Client: The site on this sensory transduction regulator from Paracoccus is mostly strands, with greasy side chains set among glutamines and charged residues. How does a nanobody cover the one kind while satisfying the other?

Target: MAQLDHRIQADETHPIDIAEAVALRRGWEFQRMADDQIAVTIRGQWRDHALTLAWSGRDEMLRLICCFDLDPPEARMPALYQLLNLVNDEVWDGSFAFWPQQRVMVWRYGLVLSGQALAEDGQIDCMIRSAVENCERFHPSFQSACRGGEPEAALALALPVALARAA

Starting nanobody: EVQLVESGGGLVQPGGSLRLSCAASDYISNFFWIGWYRQAPGKGREFVAAIILNIKTEYADSVKGRFTISRDNSKNTVYLQMNSLRAEDTAVYYCAASDLEGSTYLYWGQGTQVTVSS

Computed backbone of the complex, before any changes:
Amino acid sequence: MAQLDHRIQADETHPIDIAEAVALRRGWEFQRMADDQIAVTIRGQWRDHALTLAWSGRDEMLRLICCFDLDPPEARMPALYQLLNLVNDEVWDGSFAFWPQQRVMVWRYGLVLSGQALAEDGQIDCMIRSAVENCERFHPSFQSACRGGEPEAALALALPVALARAA
Amino acid sequence: EVQLVESGGGLVQPGGSLRLSCAASDYISNFFWIGWYRQAPGKGREFVAAIILNIKTEYADSVKGRFTISRDNSKNTVYLQMNSLRAEDTAVYYCAASDLEGSTYLYWGQGTQVTVSS
């Protein structure tokens, strides 16, 4: 290879091509939606997790979004928001947000590749698994808050990281 | 701004079928969530079905087995095939979508009327 230029158009491998290769190697079900977008389904202990990776050429960012349904009663929304703050204080590799009209808890992460950074399969493999692990880890907490649990007690119901990684 | 236009509503007898269409002004692969809500007179808006993350479908319990959501990316259109229609399915059906930019904002269509009566 003559020169290494980490811009996607000058590199030989697009981040979404790498994501596809990771999904193939891991045996995850996936569908390539476009040159810059892939949808992946990963079996967890609790459920199958659907996630999408999308490349933003403008921002030079590989974005990941993963979600699960959550149906909090209106009266429980303040407790859910308090729990979200506590959960997000526990994580560094993304964050949760609740989208009430879509009725989903959403996990998002952005891998910045600007500044001549190159995407590597280990980074992409890790961000995908981390999304599933965190959804697995904290779904009991979110469900408890919806059912009347106090936010701090609900946080304590999060699964150990080792158990979430079994997914 | 994203525009969503529903069509295919109408009057149908119980047990009949209709197919609703939602045409989007943008590529539907750019939507994190696209789906259908409905609103009967005097009632609140009720979730019906959605395509989430371009691969996962979810249905309200009241329509599972009778309704099918699907997409045609080449036409930027989402469909709701409604079979075995019942009087309680009578409502204005709204297409709604949110994009992958992470906004909680839903774009809404204007709605199409579905009436199920003998």

Consultant: We can take that mutation by mutation, numbering each chain sequentially. Every structure and outcome here is a computed prediction, with no assay behind it.

Client: The binder's Glu58 lies against the target's like-charged Asp69. Its Thr104 rests on target Trp99, with a backbone hydrogen bond to Gln102. Is Glu58Met/Thr104Ser likely to reinforce the interaction?

Consultant: No, the prediction is far worse, with no reliable binding arrangement. That leaves no contacts to explain why.

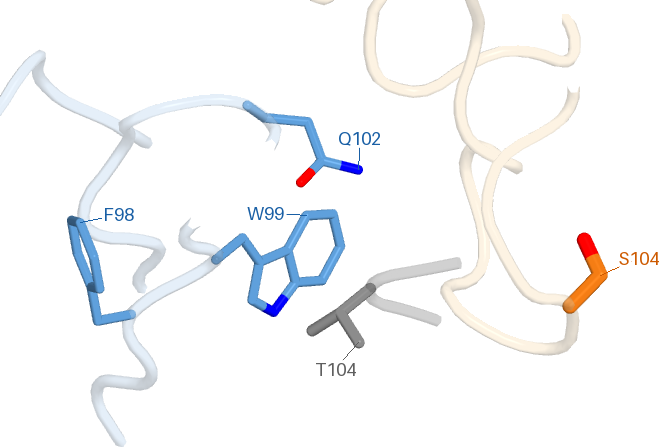
Thr104Ser on the earlier pose near target Trp99 and Gln102, with the old side chain gray, the new one orange and target residues blue. Here and below, any dashes link polar atoms that lie close in one sampled model; the text follows the consensus of the predictions, so the two can differ.

Client: Binder Phe32 nestles among target Ile65, Cys67, Trp99, Val104 and Val106, while binder Lys56 touches Ala50 near the positive Arg47. After Phe32Tyr/Lys56Gln/Thr104Ser, how well does it bind?

Consultant: Probably far less well, and no convincing complex forms. A hydroxyl may suit that greasy patch poorly, but three mutations share the blame.

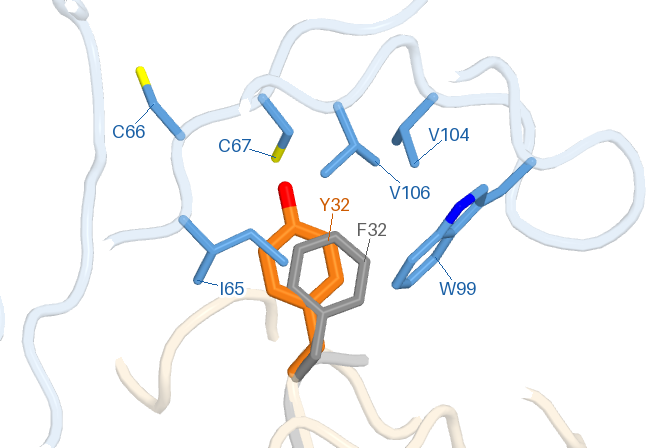
Phe32Tyr on the earlier pose near target Ile65, Cys67 and Trp99.

Client: Is Glu58Tyr/Leu100Ile favourable? Glu58 faces target Asp69, and Leu100, in CDR3, only grazes target Gln37, Arg63 and Ile65.

Consultant: No, it is predicted to be strongly unfavourable. The nanobody cannot be placed with confidence, so the cause is unclear.

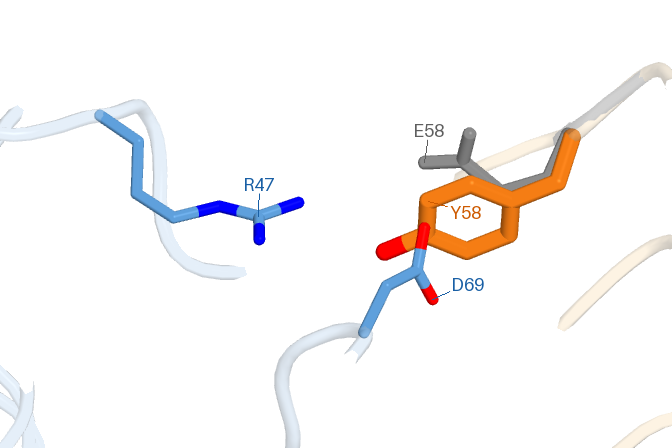
Glu58Tyr on the earlier pose near target Arg47 and Asp69.

Client: Binder Ser29 makes a backbone hydrogen bond to target Gln37, and binder Asp99 has no lasting contact. Would Ser29Thr/Asp99Phe strengthen the interaction?

Consultant: No, it is likely much weakened, with no dependable pose. Asp99 might help shape CDR3, though this pair cannot establish that.

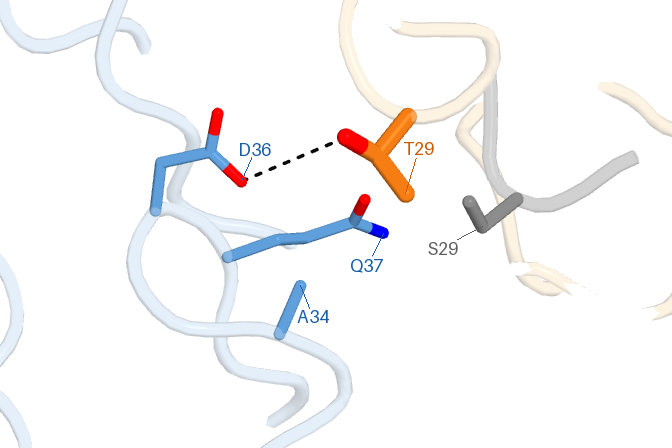
Ser29Thr beside target Ala34, Asp36 and Gln37.

Client: How is binding after Asp99Glu/Leu100Val, at those two CDR3 positions that hardly meet the target?

Consultant: Probably far poorer, again without a credible complex. Even conservative changes might disturb the loop, but the contacts offer no explanation.

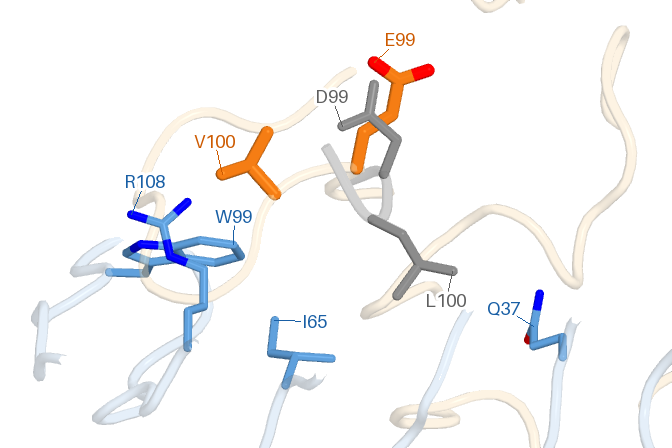
Asp99Glu/Leu100Val on the earlier pose near target Gln37, Ile65, Trp99 and Arg108.

Client: Is Ser29Arg/Glu58Lys favourable, given Ser29's bond to target Gln37 and Glu58's closeness to target Asp69?

Consultant: It is predicted to be neutral, so the start remains the best design so far. Arg29 keeps the backbone bond and lies against target Met33 and Ala34. Lys58 forms a salt bridge with Asp69, and binder Lys56 no longer crowds Arg47. The cost of stripping water from charges may offset these gains.

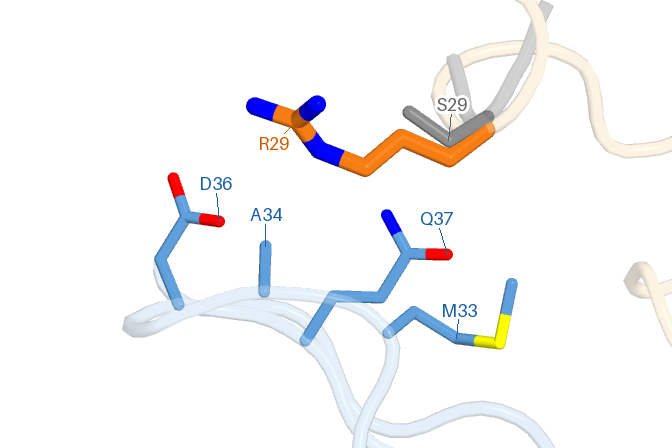
Ser29Arg beside target Met33, Ala34 and Gln37.

Client: Binder Phe32 sits in the greasy patch, and binder Tyr105 brushes target Gln102. Does Phe32Glu/Tyr105Lys reinforce the interaction?

Consultant: No, it likely undermines it badly, leaving no trustworthy pose. Burying a carboxylate among nonpolar groups is a plausible cause, although Lys105 may contribute.

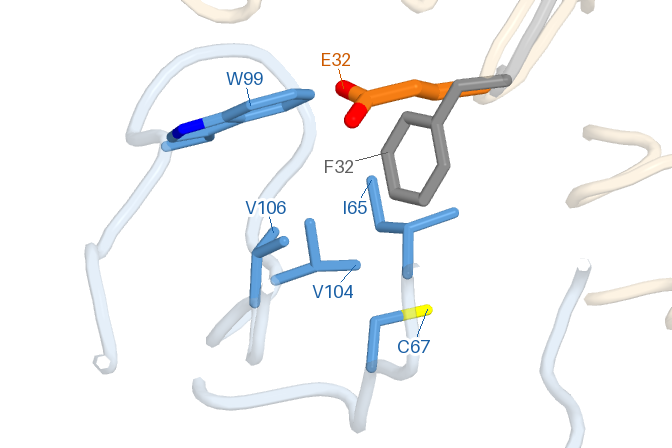
Phe32Glu on the earlier pose near target Ile65, Cys67 and Trp99.

Client: Binder Ile52 lightly touches target Cys67, Asp69 and Val104, and Leu100 skims Ile65. How well does Ile52Glu/Leu100Ala bind?

Consultant: Probably much less well, with no settled placement. Glu52 could be repelled by Asp69, and Ala100 offers less surface, but both are guesses.

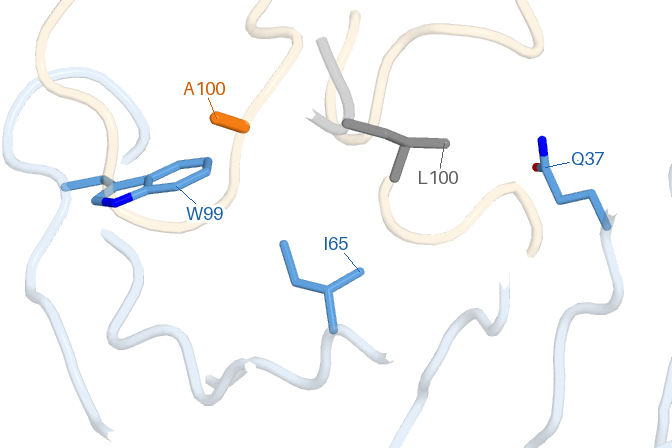
Leu100Ala on the earlier pose near target Gln37, Ile65 and Trp99.

Client: Binder Trp33 leans on target Gln102, and Thr104 contacts both Trp99 and Gln102. Is Trp33Phe/Thr104Ser favourable?

Consultant: Yes, it is predicted to be, and it becomes the best design so far. Both residues keep their contacts. Binder Glu101 gains a backbone hydrogen bond to target Arg63, and Glu58 eases off Asp69. Smaller side chains may let the loops settle, though Ser104 also appeared in two poor variants, so its companions seem to matter.

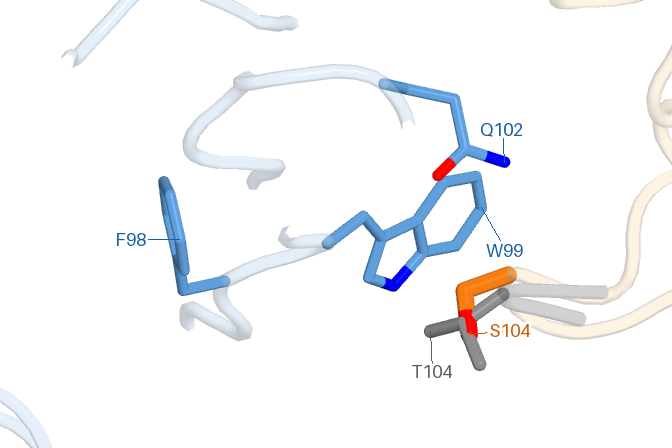
Thr104Ser beside target Phe98, Trp99 and Gln102.

Client: In that design, Ser29 touches target Met33 and bonds to Gln37, while Glu58 is still near Asp69. Does Ser29Tyr/Glu58Met reinforce the interaction?

Consultant: Yes, likely so, and both are carried forward. Tyr29 keeps the backbone bond and covers target Met33 and Ala34. Met58 makes only glancing contacts, but removes a like-charge pairing. Either could help, and Met58's earlier poor showing suggests that context matters.

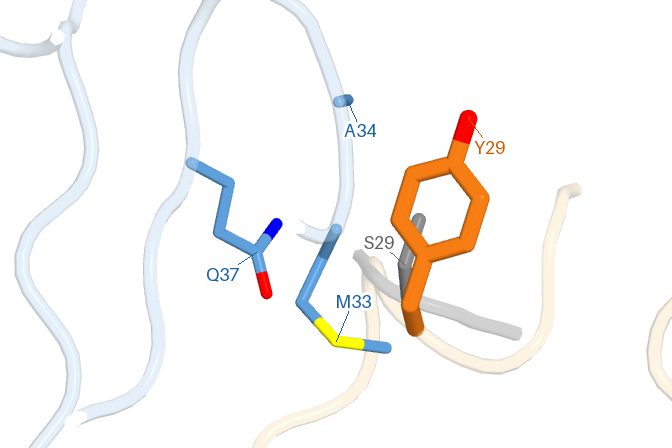
Ser29Tyr beside target Met33, Ala34 and Gln37.

Client: Binder Lys56 is near target Arg47. Binder Glu101 has a salt bridge to target Arg58 and a backbone bond to Arg63. How is binding after Lys56Ala/Glu101Leu?

Consultant: Probably far weaker than the best design so far, with no reliable pose. Leucine cannot pair with arginine, which may outweigh any repulsion relieved at position 56.

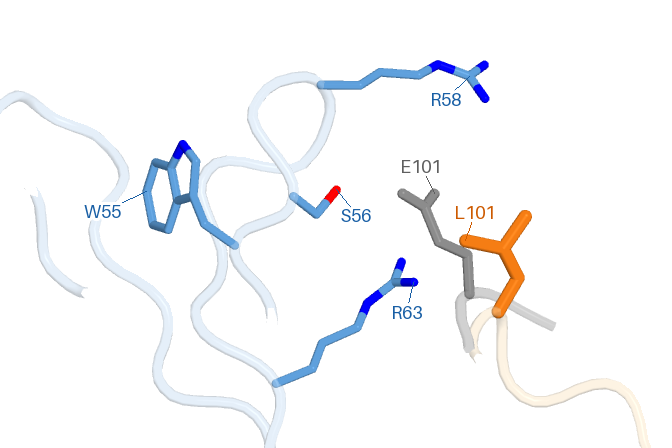
Glu101Leu beside target Trp55, Arg58 and Arg63.

Client: Binder Asn54 touches target Met33 and hydrogen bonds to Gln37, while binder Leu106 lies on Gln101 and Gln102. Is Asn54Ala/Leu106Asp favourable?

Consultant: No, the prediction is far worse. Ala54 loses the hydrogen bond and scarcely reaches Met33. Asp106 bonds to Gln102, but binder Ser104 loses its hold on Trp99 and Gln102, and framework Phe47 leaves target Arg103. The new bond apparently cannot repay those losses.

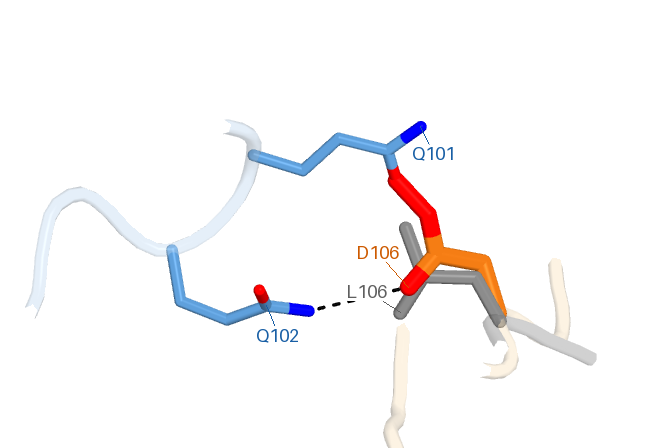
Leu106Asp beside target Gln101 and Gln102.

Client: Binder Tyr29 covers target Met33 and Ala34, Leu100 now meets target Gln37 and Thr52, and Ser103 grazes target Trp99 and Arg108. Does Tyr29Thr/Leu100Tyr/Ser103Leu reinforce the interaction?

Consultant: Yes, likely reinforced, making this the best design so far. Tyr100 hydrogen bonds to target Thr52 and rests on Ala54 and Ile65, Leu103 lies against Trp99 and Arg108, and Thr29 keeps Met33 and the Gln37 bond. Binder Leu53 gains contact with Thr52 and Ile65, while Phe32 gives up Cys67 and Val104. Fuller coverage by CDR3 may explain the gain, but no mutation is isolated.

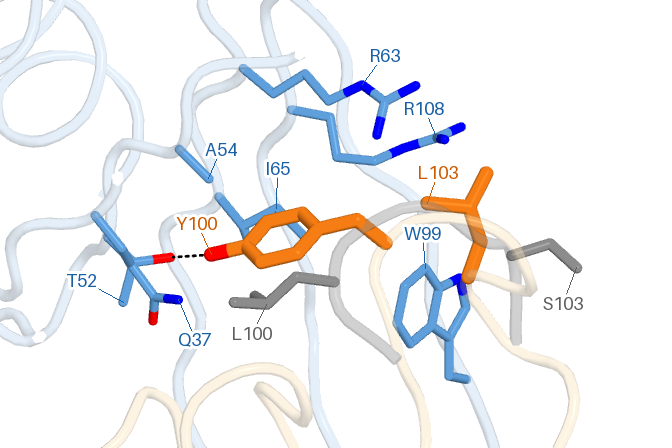
Leu100Tyr/Ser103Leu beside target Thr52, Ala54, Ile65, Trp99 and Arg108.

Client: Binder Lys56, still near target Arg47, now touches Ala50 and forms a salt bridge with Asp69. Leu103 covers Trp99 and Arg108. How well does Lys56Ala/Leu103Ser bind?

Consultant: Probably far less well. Ala56 loses the salt bridge, and Ser103 hardly reaches Trp99. Binder Asn54 also loses its bond to Gln37, and Tyr100 slips off target Ala54. Shortening both side chains plausibly loosens the whole fit.

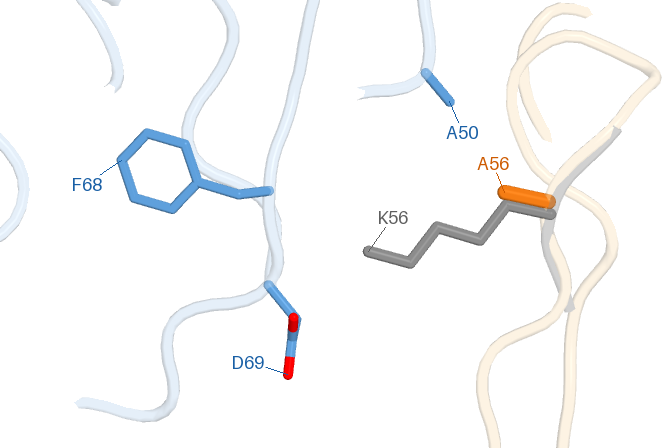
Lys56Ala beside target Ala50, Phe68 and Asp69.

Client: Binder Phe32 rests on target Ile65 and Trp99, and Ser104 touches Trp99 with a backbone bond to Gln102. Is Phe32Glu/Ser104Ile favourable?

Consultant: No, it is expected to be very unfavourable, and no convincing complex emerges. Charge in the greasy patch is again suspect, though isoleucine could also crowd Trp99.

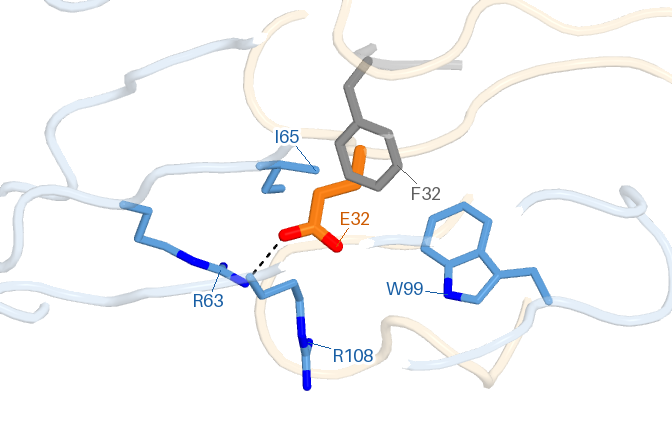
Phe32Glu beside target Arg63, Ile65, Trp99 and Arg108.

Client: Binder Ile55 lies over target Ala39, Thr41 and Ala50, with Phe32 on Ile65 and Trp99. Does Phe32Gly/Ile55Arg reinforce the interaction?

Consultant: No, it is likely much undermined, with no dependable pose. Glycine removes the ring and arginine brings charge to a largely nonpolar surface, so either could be responsible.

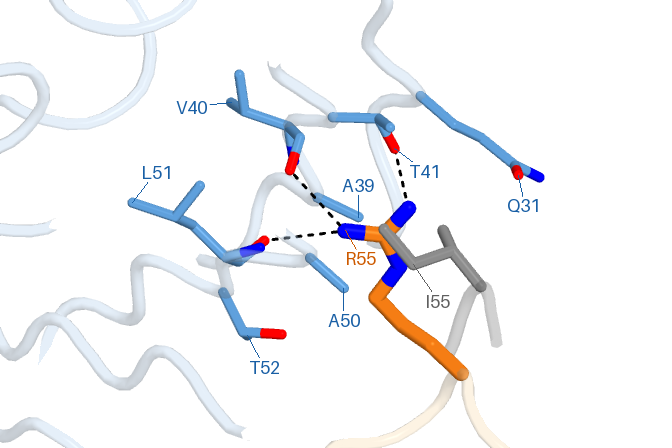
Ile55Arg beside target Ala39, Thr41 and Ala50.

Client: Which design is best overall?

Consultant: The one carrying Ser29Thr/Trp33Phe/Glu58Met/Leu100Tyr/Ser103Leu/Thr104Ser. It is predicted to bind far better than the start, with a confidently modelled interface.

Final nanobody: EVQLVESGGGLVQPGGSLRLSCAASDYITNFFFIGWYRQAPGKGREFVAAIILNIKTMYADSVKGRFTISRDNSKNTVYLQMNSLRAEDTAVYYCAASDYEGLSYLYWGQGTQVTVSS

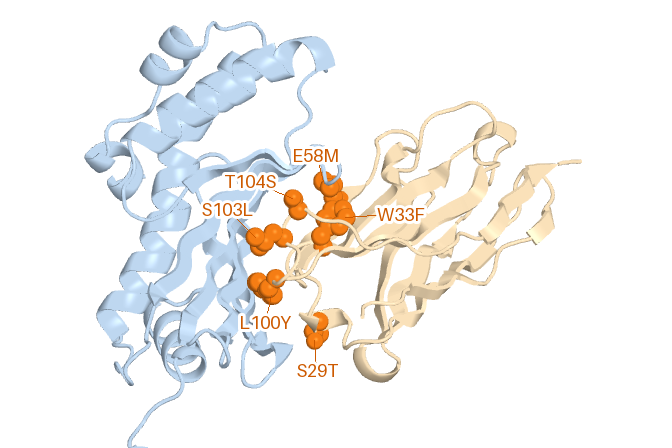
The final complex, with the target pale blue, the binder pale orange and side chains that differ from the start as orange spheres.

Client: So what does this target want from a binder?

Consultant: The predictions favour nonpolar cover on its strands: binder Phe32 on target Ile65 and Trp99, Leu53 across Ala50 and Cys67, Ile55 over Ala39, and Leu103 on Trp99. Binder Tyr100 suits the mixed surface, with a ring for Ile65 and a hydroxyl for Thr52.

Around that, they favour binder Asn54 bonding to target Gln37, Lys56 pairing with Asp69, Glu101 pairing with an arginine, and uncharged Met58 beside Asp69. Binder Phe33, Ser104 and Leu106 gather around target Gln102. Position 29 accepts varied side chains, probably because it bonds through its backbone.

They argue against putting charge on the greasy patch, trimming away polar partners or replacing binder Phe32, Lys56 or Asp99. Since mutations always came in groups, those cautions are firmer for the combinations than for any single residue.